Researcher: The target is a glyoxalase family protein from Actinomycetes: MSQTFTPYIMFPGNADEVFHYYQAIFGGELQIGHYSDVDTSKFPFDPPAEAVSHAELDGGLIHLAGGDGIAGPGRTLPPLDSDVYSFLIGLDSVPEAEALIAKLTGTGATVSMPFALAPWGDHYGQVTDRFGVMWAIVVPGTR

The starting binder is a nanobody: QVQLQESGGGLVQAGGSLRLSCAASGNIYSGNFMGWYRQAPGKEREFVAAILQFTVLWYADSVKGRFTISRDNAKNTVYLQMNSLKPEDTAVYYCASGLLEYWGQGTQVTVSS

Computed backbone of the complex, before any changes:
Amino acid sequence: MSQTFTPYIMFPGNADEVFHYYQAIFGGELQIGHYSDVDTSKFPFDPPAEAVSHAELDGGLIHLAGGDGIAGPGRTLPPLDSDVYSFLIGLDSVPEAEALIAKLTGTGATVSMPFALAPWGDHYGQVTDRFGVMWAIVVPGTR
Amino acid sequence: QVQLQESGGGLVQAGGSLRLSCAASGNIYSGNFMGWYRQAPGKEREFVAAILQFTVLWYADSVKGRFTISRDNAKNTVYLQMNSLKPEDTAVYYCASGLLEYWGQGTQVTVSS
């Protein structure tokens, strides 16, 4: 398959922690690189050695890529949380969704919308993880 | 694999302008760097300008105010607008991407006095 879609996030310095957390929650294989593994002698900036240059998590419940943002001259990194966008995970069963939500809430997530049967027939809920990323969880109703 | 192809070089009089293009093929989001370096005869390759992480612009002090880097993401192309050119801008200009593991073959810019 030649077409793909992958969310790409520029983290505010915590990409290493977030990607390892998401691997533990969602599964999959994590490929992760740090600027310590890169010859940066010709770069126009001096990246922190521990900063993530590129990471990709795939093969589990989500496909996500990104790295740590680098602030330009006179700029600061934006926060990770957003009121604008979020991610939606569709699952096959209510018990599976409840288990995922429990893993998230058990590791610092806040319930944004309780997981329940919605008026349109799906089970639906929203949780914001400990890093500020909102995950919508849906189990489609019988059609 | 990323492949980079520069174009737009040439001969121009001092004070003139040129626009360089760097067309990229393949997956270019690895490393989040697209930029220009140049190498004058007998000198080491030096940084000119870059777009980091799609939006962060960096310029060498020697080109600030004269050169503008821009990007057309739909075309996977990075541009270098070079204005008020000086003879000391004469060099082979290289496009670079990734974590500087991908380089174009270069385009010659010659600024006559």

What does the site look like?

Modeller: Target strands contribute Y8, M10, S53, H54 and E56, a helix supplies Y35, and loops add V38, K42 to F45, G69 and I70. Numbering runs sequentially along each chain, not by an antibody scheme. All structures and outcomes here are computed, not measured. The starting nanobody, our first incumbent, has no reliable predicted placement on the target.

Researcher: Is the design with G31S, L57I and L100F worth pursuing for binding?

Modeller: No, it is predicted to bind worse. The swaps add a hydroxyl in CDR1, move a side-chain branch in CDR2 and put a ring in CDR3. Neither design settles into a pose, so contacts cannot explain the loss.

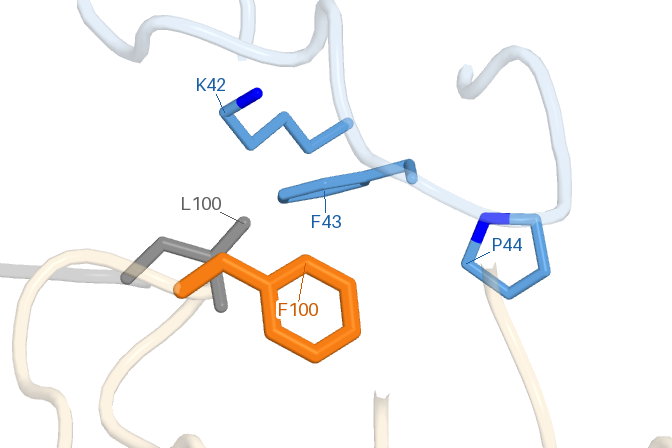
L100F is shown with the old side chain gray, the new one orange, and target K42, F43 and P44 blue. Here and below, any dashes link polar atoms that lie close in one sampled model; the text goes by what most predictions agree on, which may be fewer bonds.

Researcher: Is G31L with N32M and L52A better, worse or the same as the incumbent?

Modeller: Worse, by prediction. CDR1 becomes greasier and CDR2 loses bulk, but placement remains too uncertain to say what matters. The starting sequence stays.

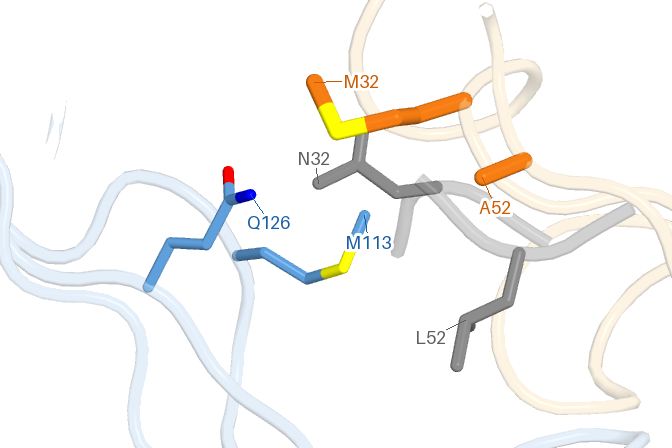
N32M and L52A appear near target M113 and Q126, with the old binder laid onto the new pose.

Researcher: Explain what F54V and L99I do to binding.

Modeller: They impair predicted binding. CDR2 loses an aromatic ring and a CDR3 leucine becomes its isomer, again without a dependable interface to interpret.

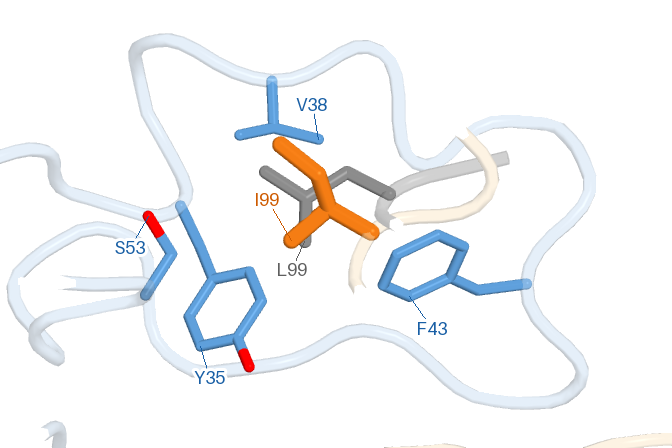
L99I is shown with target Y35, V38, F43 and S53.

Researcher: Is L52W with V56Y worth pursuing?

Modeller: Yes, it is predicted to bind better and becomes the incumbent. A defined pose emerges, with binder W52 against target Y35, F45 and I70, and binder Y56 against target A71, G72 and R75. Larger rings in CDR2 plausibly offer more surface for packing, though neither swap can be credited alone.

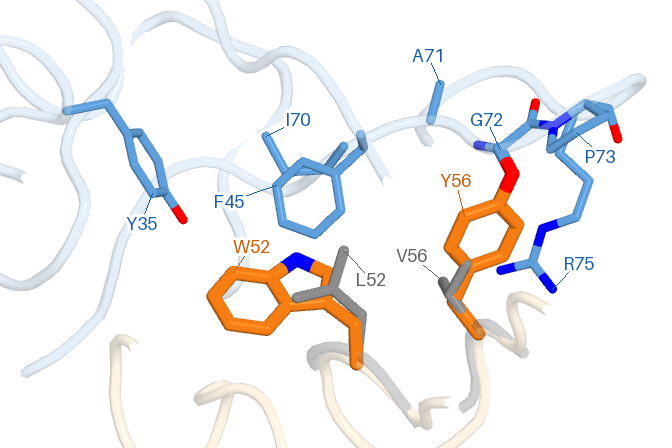
V56Y and L52W appear among target Y35, F45, I70, A71, G72 and R75.

Researcher: How does N32S with F33I compare with that incumbent?

Modeller: Far worse in the model. In CDR1, binder N32 grazes target S53 and binder F33 rests on target P44; after the swaps, no reliable pose remains. Aromatic rings pack well against proline, so losing that pairing may contribute.

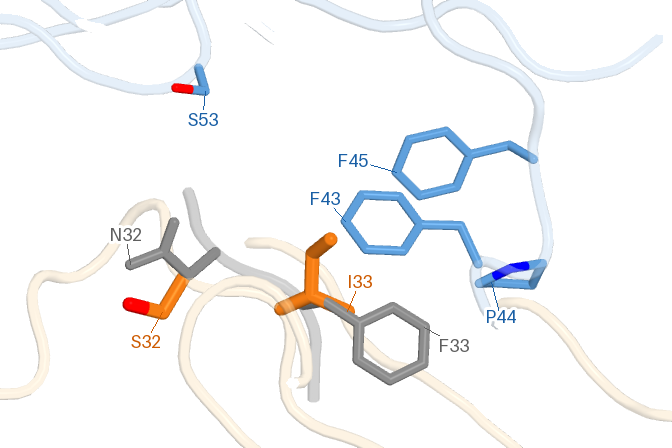
F33I and N32S are shown with target F43, P44, F45 and S53.

Researcher: What do F54G and L99K do to binding?

Modeller: They severely impair predicted binding, and placement becomes uncertain. In the incumbent, binder F54 only brushes target M10, while binder L99 lies against target V38 and F43. A long, charged lysine probably suits that nonpolar patch poorly, and glycine could also loosen CDR2.

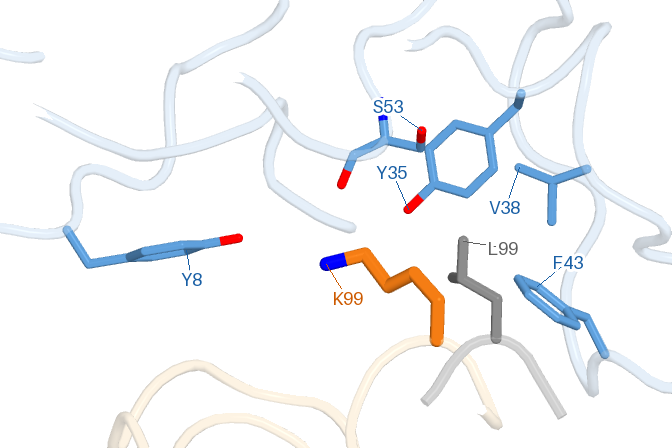
L99K appears beside target Y35, V38, F43 and S53.

Researcher: Is F54R with W58L worth pursuing?

Modeller: Not for binding; the prediction is about unchanged, so the incumbent stays. Binder R54 gives up the faint touch on target M10, and binder L58 keeps target F45 but loses P44. This suggests that neither large CDR2 ring is essential here.

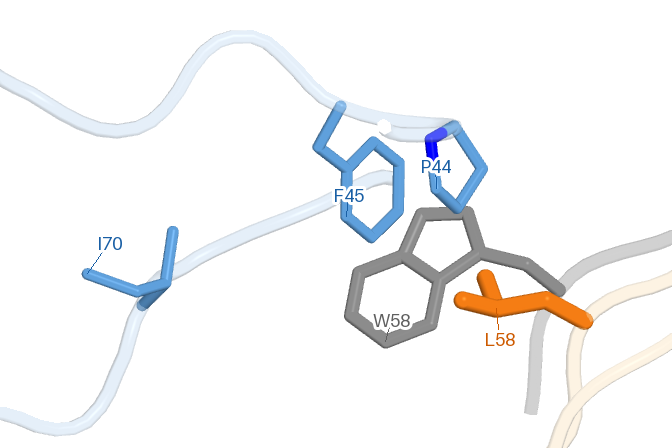
W58L is shown with target P44, F45 and I70.

Researcher: Is Y56F with L100T better, worse or the same?

Modeller: Far worse, by prediction, with no trustworthy pose. Binder Y56, which lies along target A71, G72 and R75, loses its hydroxyl. Binder L100, which meets target K42 and F43, becomes shorter and more polar. Either lost hydrogen-bonding capacity or lost nonpolar packing could be responsible.

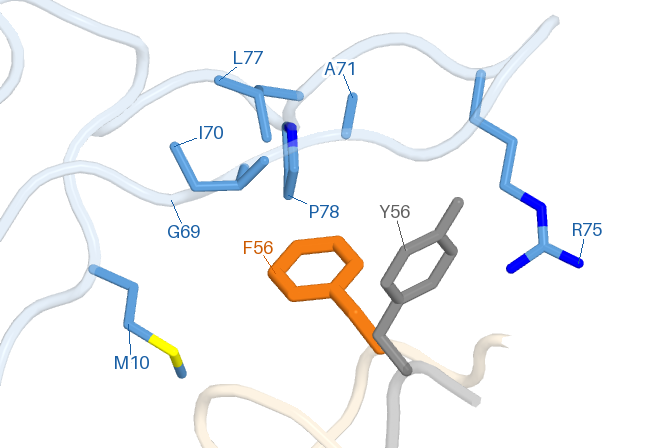
Y56F appears among target M10, G69, I70, A71 and R75.

Researcher: Explain what N32Y and W58F do.

Modeller: They enhance predicted binding, and both carry forward. Binder position 32 goes from grazing target S53 to packing against target Y8 and H54, plausibly because a ring reaches further. Binder F58 keeps target P44 and F45 and adds I70. Elsewhere, binder F54 gains target Y8, while binder Q53 loses its contact with target G69 and its hydrogen bond to the I70 backbone.

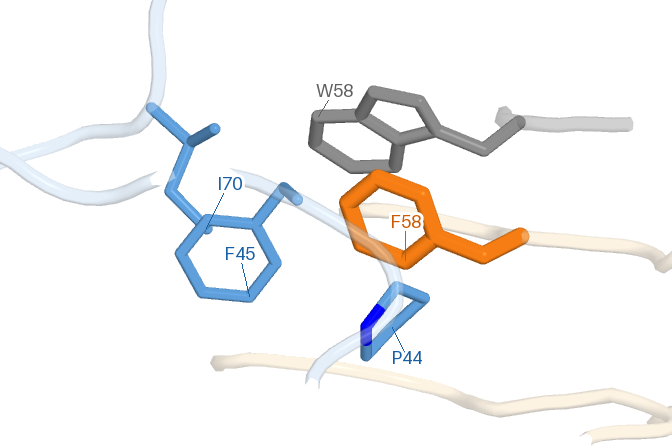
W58F is shown with target P44, F45 and I70.

Researcher: Is the design with Y56R and L99W worth pursuing?

Modeller: No, it is expected to bind far worse, and its pose is unresolved. In the incumbent, binder Y56 now touches target M10, G69, I70 and R75 and hydrogen-bonds to the I70 backbone, while binder L99 meets target V38, F43 and S53. Arginine may not reproduce the tyrosine's fit, and tryptophan may crowd the leucine's space.

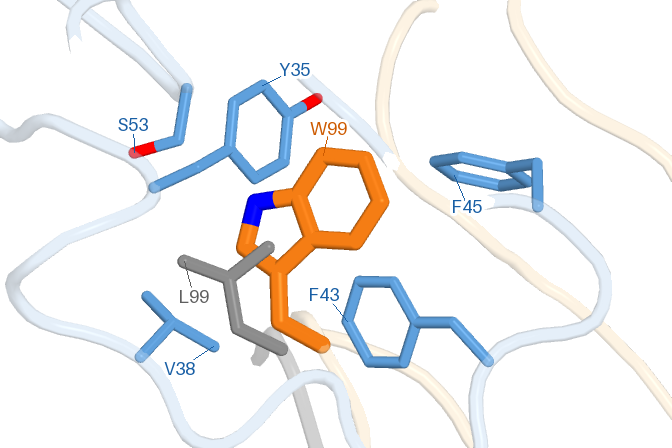
L99W appears among target Y35, V38, F43, F45 and S53.

Researcher: Where does Y29P with Y56I stand against the incumbent?

Modeller: Its modelled binding is worse. Binder P29 only skims target H54, where tyrosine packs. Binder I56 keeps just target I70, without the backbone hydrogen bond, which its side chain cannot form. Target Y8 passes from binder Y32 to S30, and binder F58 loses target I70. Both smaller residues seem to cover less of the site.

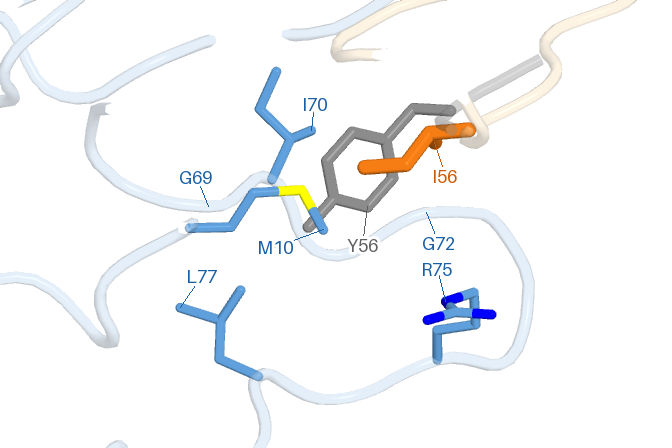
Y56I is shown with target M10, G69, I70 and R75.

Researcher: What do Y29F, W52V and L99N do to binding?

Modeller: They improve it in the prediction, giving a new incumbent. Binder F29 keeps target H54 and adds E56. Binder V52 holds target F45 and I70 but releases F43 and P44. Binder N99 still meets target V38 and F43, and now hydrogen-bonds to target S53. Binder Y32 loses target Y8. Tryptophan's bulk appears dispensable by this stage, but the gain belongs to the swaps together.

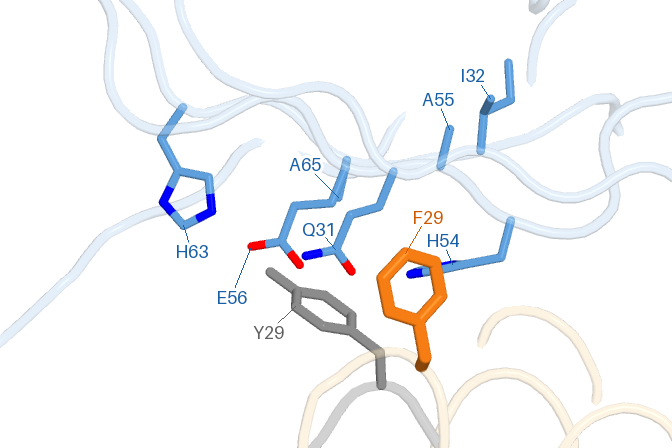
Y29F appears beside target H54, E56, H63 and A65.

Researcher: Is G31L with N99A worth pursuing?

Modeller: Yes, it is predicted to bind better, and both swaps are kept. Binder L31 makes no lasting target contact. Binder A99 retains target V38 and F43 but drops the hydrogen bond to S53. Meanwhile binder Y32 gains target Y35, and binder F33 gains target F45. The direct contacts do not explain the improvement; CDR1 may simply seat better.

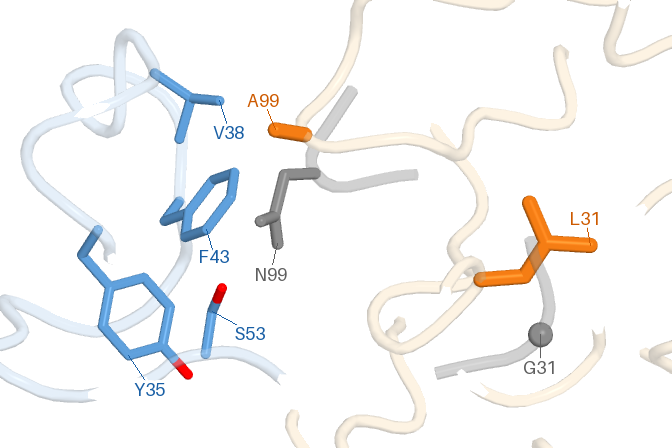
N99A and G31L are shown with target Y35, V38, F43 and S53.

Researcher: Is Y56H with L100V better, worse or the same?

Modeller: Worse, as computed. Binder H56 keeps target M10 and I70 but loses G69 and the backbone hydrogen bond. Binder V100 keeps target F43 but loses K42, and binder F58 slips off target I70. Both replacements may be too short for these contacts.

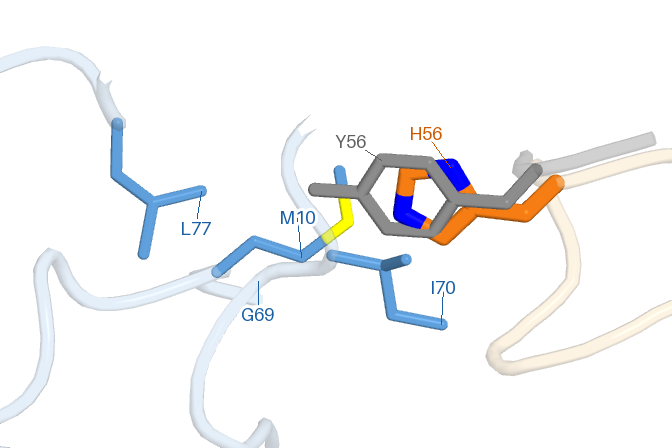
Y56H appears with target M10, G69, I70 and L77.

Researcher: Explain what Y32L and T55I do.

Modeller: They greatly weaken predicted binding. Binder L32 keeps target H54 but trades Y35 and S53 for Y8, while binder I55 touches target M10 as threonine does. Binder N27 loses its hydrogen bond to target E56, binder F29 exchanges target T6 for H54, and binder F33 loses target F43. That suggests a disturbed CDR1, although T55I may share the blame.

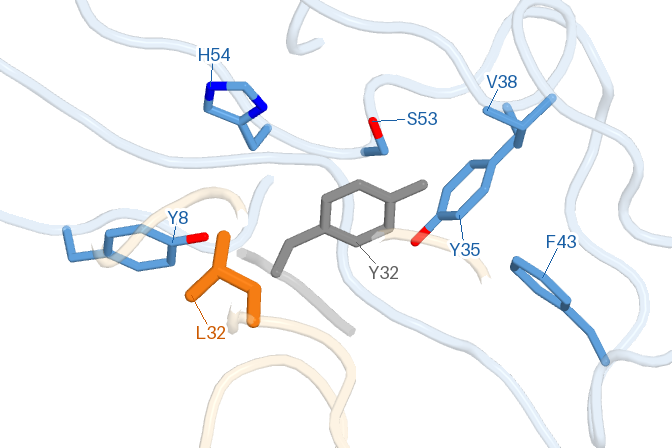
Y32L is shown among target Y8, Y35, S53 and H54.

Researcher: Which design is best overall?

Modeller: The one carrying Y29F, G31L, N32Y, L52V, V56Y, W58F and L99A relative to the start: QVQLQESGGGLVQAGGSLRLSCAASGNIFSLYFMGWYRQAPGKEREFVAAIVQFTYLFYADSVKGRFTISRDNAKNTVYLQMNSLKPEDTAVYYCASGALEYWGQGTQVTVSS

It is predicted to bind far better than the starting nanobody, with a confidently modelled interface.

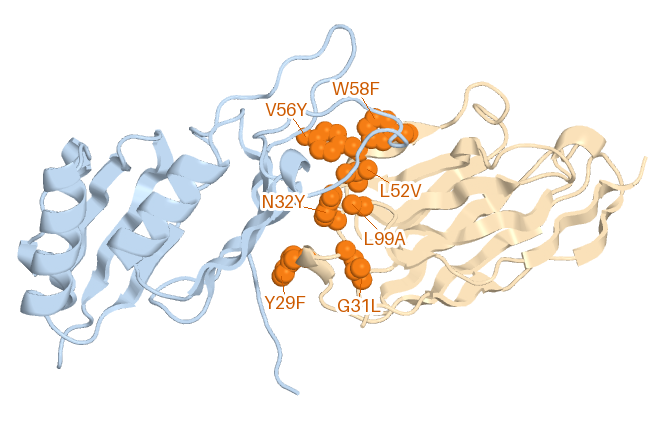
The final complex shows the target pale blue, the binder pale orange, and side chains that differ from the start as orange spheres.

Researcher: What does this target want from a binder?

Modeller: The predictions favor nonpolar cover over the target loop from K42 to F45, supplied by binder F33, V52, F58, A99 and L100. From the binder framework, F47 meets target P44 and Y37 hydrogen-bonds to the target K42 backbone.

They also favor aromatic rings at binder positions 29 and 32 against the target strands, and tyrosine at binder position 56, which combines packing with a hydrogen bond to the target I70 backbone. Binder N27 adds a hydrogen bond to target E56, and binder Q53 bonds to the backbone of target S53 and D68. Binder positions 52 and 99 can be small.

Because the swaps come in groups, individual preferences remain inferences. With that limit, the predictions favor keeping binder Y32, F33, Y56 and L100, and avoiding proline at position 29 and lysine or tryptophan at position 99.